Reading a minibinder's interface with an archaeal phosphodiesterase

The surface this binder covers is a patch of strands and loops on RNA 2',3'-cyclic phosphodiesterase from Candidatus Nanohaloarchaea, where aromatic rings lie among basic and polar side chains. The binder has 68 residues and meets it mainly through its third helix, flanked by the second and fourth. Every structure and outcome here is a computed prediction, not a measurement.

Target sequence: MVRAFSAIDIEKEEVLGKLERYQRNLDLGFSTVSTDKMHITLEFFQDIDQKQISKIQQALESVEIQPFKLELKSVGAFPSEDHIRVIWADVKSEKIYRLYRQSKLHNVSSDNKHNFKPHVTLLRAESVSPGKKAKLKKTIKDHKQTTFGTIEVDKIKLFESSINQKSSTYTEISTHHL

Starting binder: SREERLKELIEEFFEAVERGDRERVYNLAEEISDYMDFNEEGDAFLFILQYQGPDEAAKFLKRVEERL

Co-folded model of the target and the binder:
């Protein structure tokens, strides 16, 4: 049994550079996501065996959408701006929702927009003091119109996620080209 | 232990959801995310809470608790 996720890697150096610059400018001592781990998660799988991995790979291979571009623009927070635990870059694309729907292992009848929020995790905030909370709220407000650039989506990867000394390690299981 | 603390927090989360105590639910989510083993699983939990609601987040945490 492993934990896994399907995702779009962020590989364009210009975009990664802008995302990294945002992280460095914020500089509040929080854990930042390294540029080689930046991605847009499509689906997270809590506990799956080899048989389930094969079914997921079949679903990813069945995707029929052609390669497309999306824009990384704006920032937000999970689970809310009053309870900031994650800062993320927003994804502007209509086609990513169709990609998500086609790639799912189990079809869910709920609205894709309300059940899927594409994003790139930039940092995780632990033990947020009131002073740091105010700075996090300010950066979210100040960057609502900030663009990090455009990427091309031409493949989906399936990763195994494991813990090594409280740090996640991603091992690529497969790559599926659009 | 860390796992025992996480299990306690998850059980409190279930109780807060049952009571409809929204502020308690969000405060517990902050603590729970600090104790989860995998960053992607913690991120998924927080996403589910925000966009799918407390009941779906509780179902997600039930799977986490069963591993502990």
């Amino acid at each position: 049994m492993v934990r896994a996720f399907s995702a779009i890697d962020i590989e364009k150096e210009e975009v990664l550079g802008k995302l990294e610059r945002y992280q460095r400018n914020l500089d509040l001592g929080f854990s930042t996501v390294s540029t080689d781990k930046m991605h847009i998660t499509l689906e997270f799988f809590q506990d799956i065996d080899q048989k389930q991995i094969s079914k997921i790979q079949q679903a990813l291979e069945s995707v029929e959408i052609q390669p497309f571009k999306l824009e990384l623009k704006s920032v937000g927070a999970f689970p809310s701006e009053d309870h900031i635990r994650v800062i993320w870059a927003d994804v502007k694309s209509e086609k990513i929702y169709r990609l998500y729907r086609q790639s799912k292992l189990h079809n869910v009848s709920s609205d894709n927009k309300h059940n899927f929020k594409p994003h790139v995790t930039l940092l995780r905030a632990e033990s947020v003091s009131p002073g740091k909370k105010a700075k996090l709220k300010k950066t979210i407000k100040d960057h609502k119109q900030t663009t990090f650039g455009t990427i091309e989506v031409d493949k989906i990867k399936l990763f195994e996620s494991s813990i090594n000394q409280k740090s996640s390690t991603y091992t690529e299981i497969s790559t599926h080209h659009l | 232990s860390r796992e025992e603390r996480l299990k306690e927090l998850i059980e409190e989360f279930f109780e807060a959801v049952e009571r409809g105590d929204r502020e308690r639910v969000y405060n517990l989510a902050e603590e729970i995310s600090d104790y989860m083993d995998f960053n992607e699983e913690g991120d998924a939990f927080l996403f589910i809470l925000q966009y799918q609601g407390p009941d779906e987040a509780a179902k997600f945490l039930k799977r986490v608790e069963e591993r502990l």

Each candidate mutates the running best, initially the starting binder. Mutations always refer to binder residues.

We begin with F47->M/I48->T in helix 3. F47 lies against target F78, N115, F116 and K117, while I48 has no lasting contact. Is this variant predicted to be a stronger or weaker binder than the running best? Stronger, and both mutations are carried forward. M47 keeps F78 and K117, T48 stays clear of the target, and binder N39 and D43 gain hydrogen bonds to target S168 and T121. The helix may settle better, though neither mutation can be credited alone.

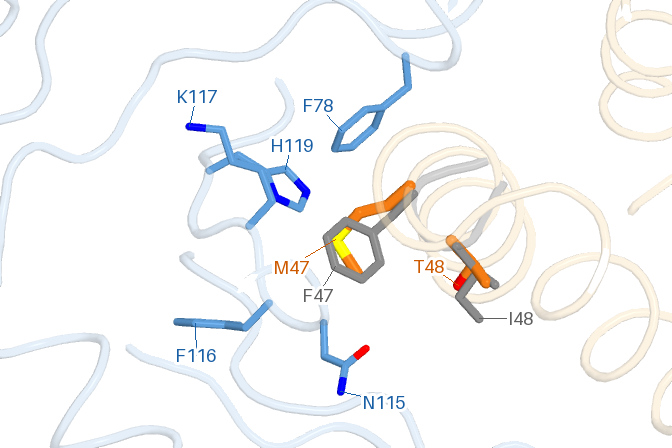
F47->M/I48->T near target F78, N115 and K117, with old side chains gray, new ones orange and target residues blue. Dashes in these pictures mark polar contacts in a single prediction; the discussion ignores those that don't recur across predictions.

Y51->L replaces a helix 3 ring that touches target F78 and K117. How does it fare in the prediction? About equally, so Y51 stays. Leucine touches N115 and K117 instead, while binder M47 loses K117. The ring seems dispensable.

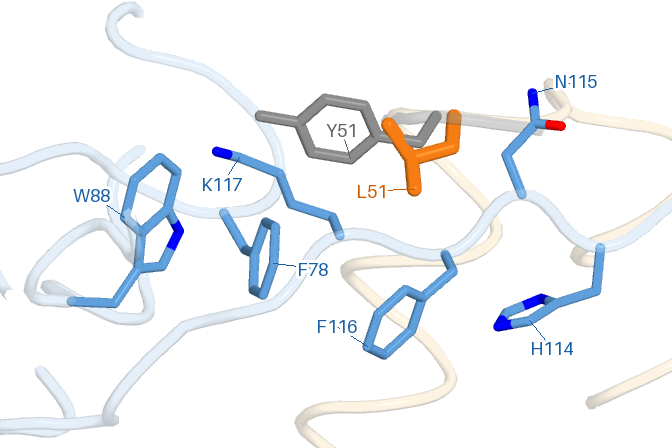
Y51->L near target F78, N115 and K117.

E41->L removes a helix 3 glutamate that rests on target F44 and hydrogen-bonds to Q46. Is predicted binding up, down or flat? Flat, and E41 remains. Leucine touches both residues, so nonpolar contact may make up for the lost bond.

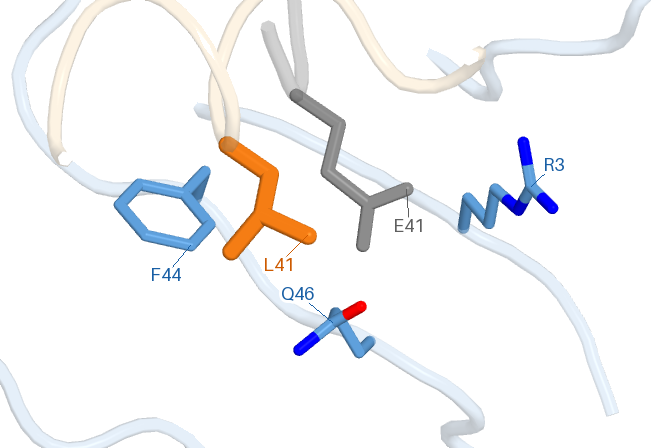
E41->L beside target R3, F44 and Q46.

In L46->Y/R67->H, the helix 3 leucine sits against target P79 and R85, and the helix 4 arginine forms a salt bridge with target D47 close to the like-charged R3. Does the pair strengthen or weaken the modelled complex? It weakens it greatly and is dropped. Y46 adds contacts with F78 and V86, and H67 hydrogen-bonds to D47, but binder A44 and F60 both lose target F44. The larger ring may displace the binder, although the histidine could also contribute.

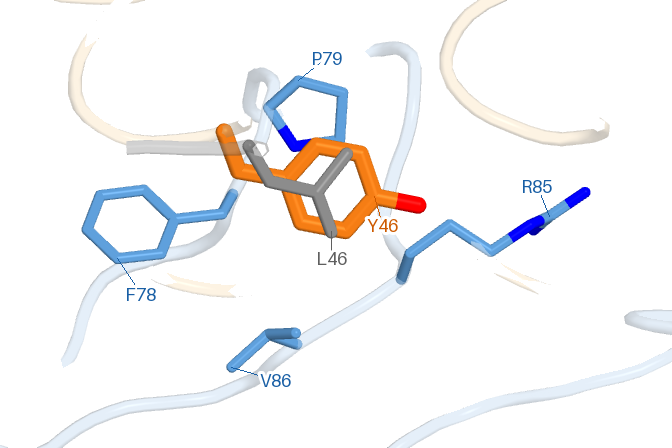
L46->Y among target F78, P79, R85 and V86.

M47->I changes the side chain lying on target F78 and K117. Could it give the binder a tighter predicted hold? No, a looser one, so M47 stays. Isoleucine touches F78 and H119 but misses K117. Being shorter and branched next to the backbone, it probably spans this site less well.

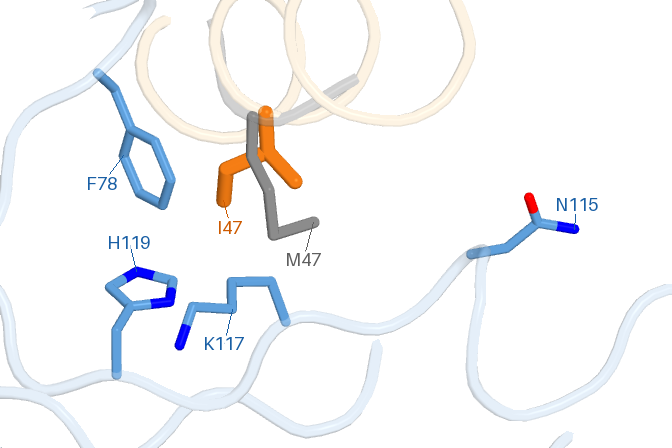
M47->I near target F78, K117 and H119.

L46->D/R63->L alters the leucine against target P79 and R85, along with a helix 4 arginine touching target Q46. Is the predicted binding stronger or weaker? Much weaker, and neither mutation is kept. D46 touches F78 and forms a salt bridge with R85, and L63 still meets Q46. However, position 46 loses P79, and binder E30 loses H83 and R85. A charge on this nonpolar patch is a plausible cause, though the two mutations are not separated.

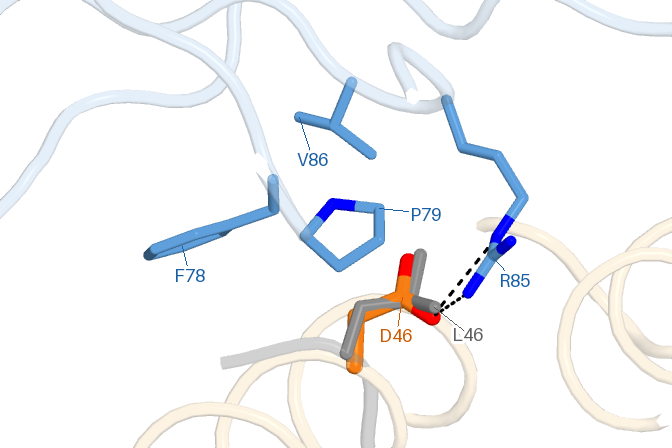
L46->D beside target F78, P79 and R85.

M47->P/R63->K replaces the methionine on target F78 and K117 and the arginine on target Q46. How does this candidate compare with the running best? It is predicted to fare far worse and is set aside. K63 preserves the Q46 contact, whereas P47 reaches only F78. Proline is the likelier culprit, since it is short and lacks the backbone hydrogen a helix needs.

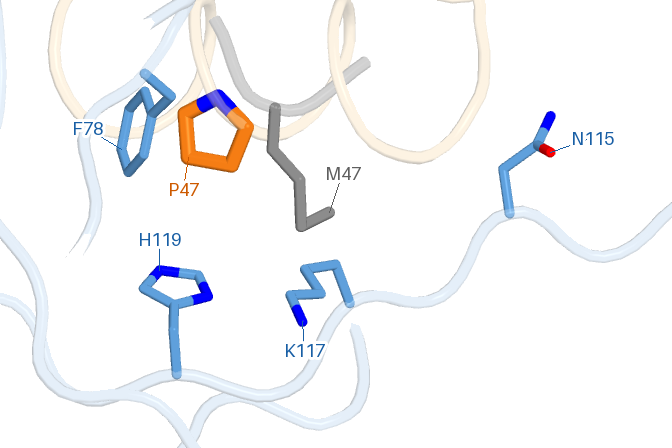
M47->P near target F78, K117 and H119.

D34->Q/R67->T removes two salt bridges: helix 2's D34 with target R85, and R67 with target D47. Does computed binding go up, go down or stay flat? It stays flat, and the running best is unchanged. Q34 still touches R85 and E126, while T67 only grazes R3 and D47. Each old residue also lay near a like charge on the target, E126 and R3 respectively, so relieved repulsion may offset the lost attraction.

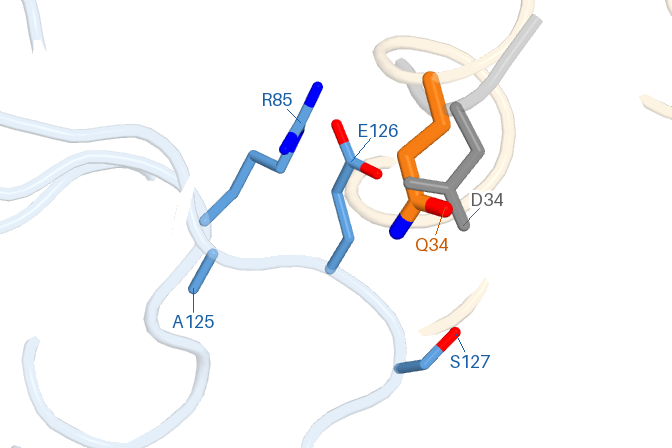
D34->Q beside target R85 and E126.

N39->E changes a helix 3 asparagine that touches target R124 and hydrogen-bonds to S168. Does it strengthen or weaken the predicted complex? It strengthens it, and E39 joins the running best. The glutamate keeps both contacts, adding a salt bridge with R124 and a hydrogen bond to Y170. Its extra length and negative charge probably suit this cluster of hydrogen-bond donors.

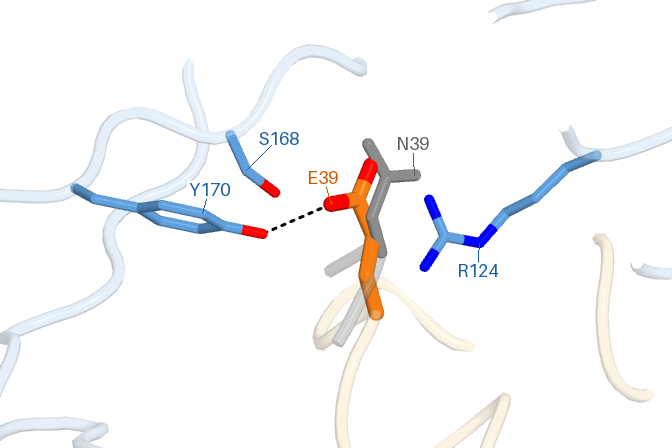
N39->E among target R124, S168 and Y170.

G42->L/M47->W enlarges two helix 3 residues, a glycine with no stable target contact and the methionine on target F78 and K117. Could this tighten the modelled hold? Yes, and both are carried forward. W47 spreads over F78, N115, F116, K117 and H119 and hydrogen-bonds to N115, while binder D43 gains a bond to H119. L42 merely brushes R124, but leucine favors a helix more than glycine does. Broader contact, a steadier helix or both could explain the gain.

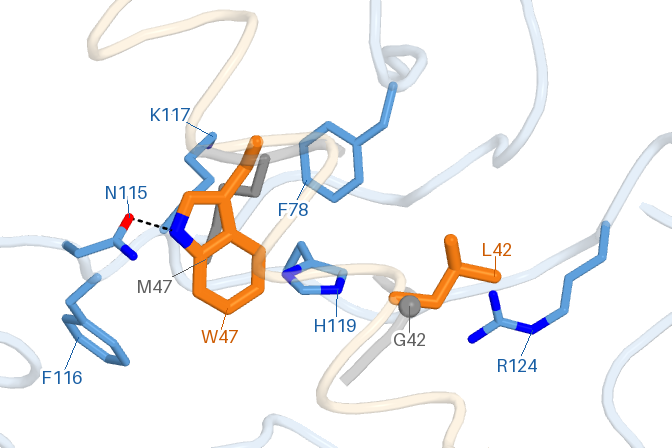
G42->L/M47->W near target F78, N115, K117, H119 and R124.

E23->D shortens a helix 2 residue that scarcely reaches target H83. Should we expect a stronger or weaker binder? Neither: the prediction is about on par, and E23 stays. Aspartate makes no persistent contact, but there was apparently little to lose.

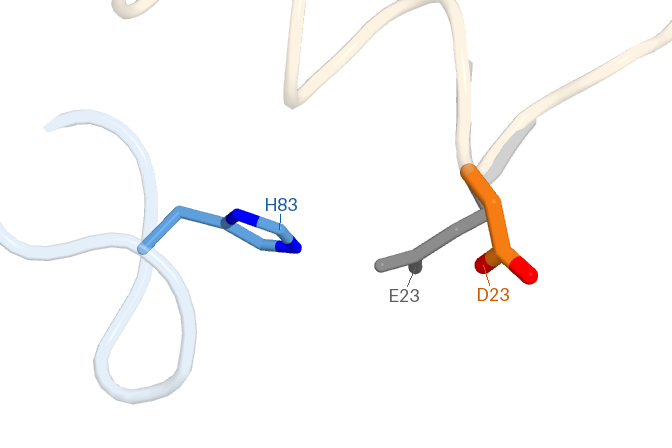
E23->D near target H83.

L46->E mutates only the leucine, which now rests on target F78 and P79. How does it fare in the model? Far worse, so L46 is retained. Glutamate touches P79 and forms a salt bridge with R85, but loses F78, and binder E30 loses H83. Here position 46 alone is responsible. Together with the tyrosine and aspartate candidates, this suggests a site suited to a medium-sized nonpolar side chain, whose loss a salt bridge does not repay.

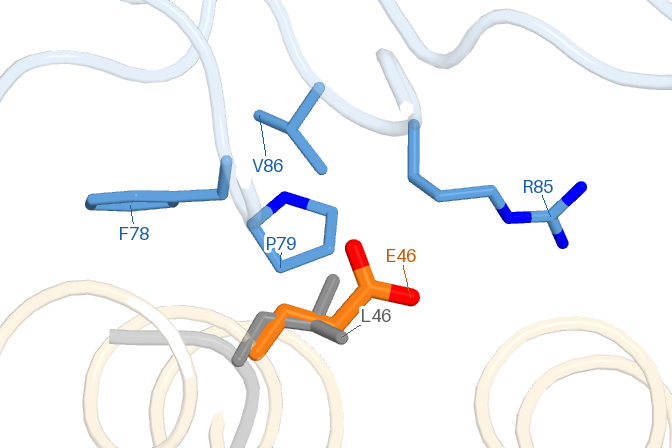
L46->E among target F78, P79, R85 and V86.

E23->D/Y51->R changes the glutamate at the fringe of target H83 and the tyrosine touching target K117. Up, down or flat for predicted binding? Flat, and neither is adopted. D23 again has no lasting contact, and R51 leaves K117 and only skims H114. Both positions appear to contribute little.

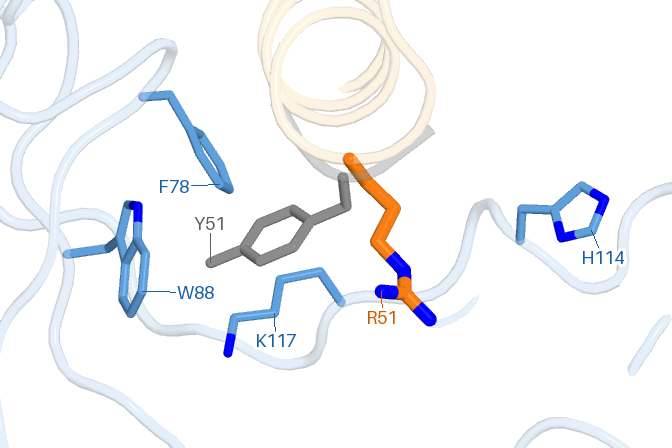
Y51->R near target F78, H114 and K117.

W47->Q/Y51->E replaces the tryptophan spanning target F78, N115, F116, K117 and H119, plus the tyrosine on K117. Does that strengthen or weaken the computed complex? It does neither, so the running best stands. Q47 keeps F78 and K117 and hydrogen-bonds to the N115 backbone, while E51 forms a salt bridge with K117. These polar contacts may compensate for the smaller surface, so tryptophan is not the only workable choice.

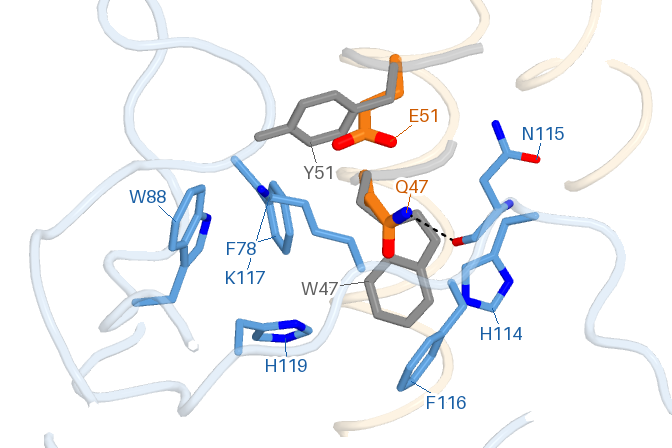
W47->Q/Y51->E near target F78, N115, K117 and H119.

In Y26->H/Q50->Y, the helix 2 tyrosine lies on target P79 and H83, and the helix 3 glutamine touches P79 and hydrogen-bonds to the backbone of target A77. Could the pair give a tighter predicted hold? No, a much looser one, and it is discarded. H26 loses P79 and hardly meets H83, while Y50 touches P79 and S80 without the backbone bond. Either loss could loosen the grip around this loop.

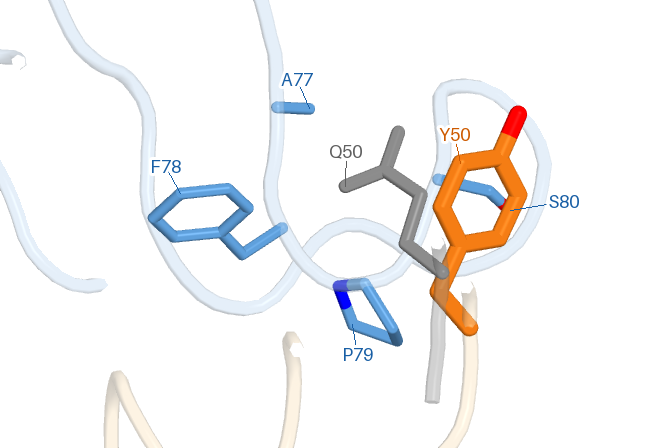
Q50->Y beside target A77, P79 and S80.

The best design overall carries N39->E/G42->L/F47->W/I48->T. It is predicted to bind far better than the start, with a confidently modelled interface in which T48 now hydrogen-bonds to target N115.

Final binder: SREERLKELIEEFFEAVERGDRERVYNLAEEISDYMDFEEELDAFLWTLQYQGPDEAAKFLKRVEERL

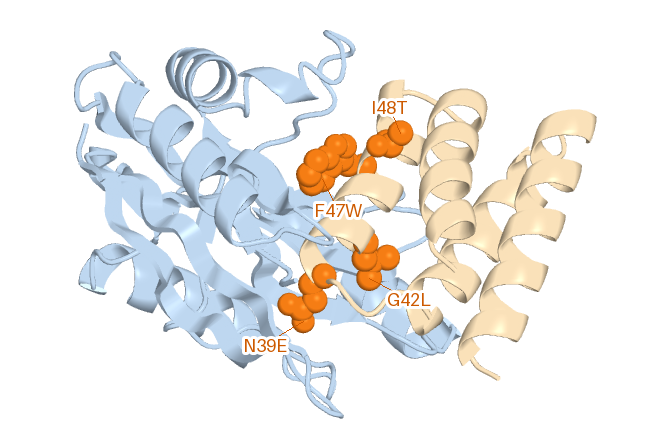
The final complex, with the target pale blue, the binder pale orange and side chains that differ from the start as orange spheres.

What does this target want from a binder? The predictions favor a helix that combines nonpolar contact around target F78 and P79 with acidic groups facing R124. Binder position 46 does best with leucine. Position 47 favors a side chain that reaches both F78 and K117, such as tryptophan alongside L42, methionine, or glutamine alongside E51. Position 39 prefers glutamate to asparagine, near target R124, S168 and Y170. Binder Y26 and Q50 are worth keeping around P79, though they were only changed together. Binder E40 and D43, never mutated, supply further modelled bonds, E40 to target H39 and T41, and D43 to H119, T121 and R124.

Binder positions 23, 41 and 51, and the pair 34 and 67, tolerate the substitutions tried. The predictions argue against acidic or bulky residues at 46, against isoleucine and probably proline at 47, and against trading a well-fitting nonpolar contact for a salt bridge to target R85.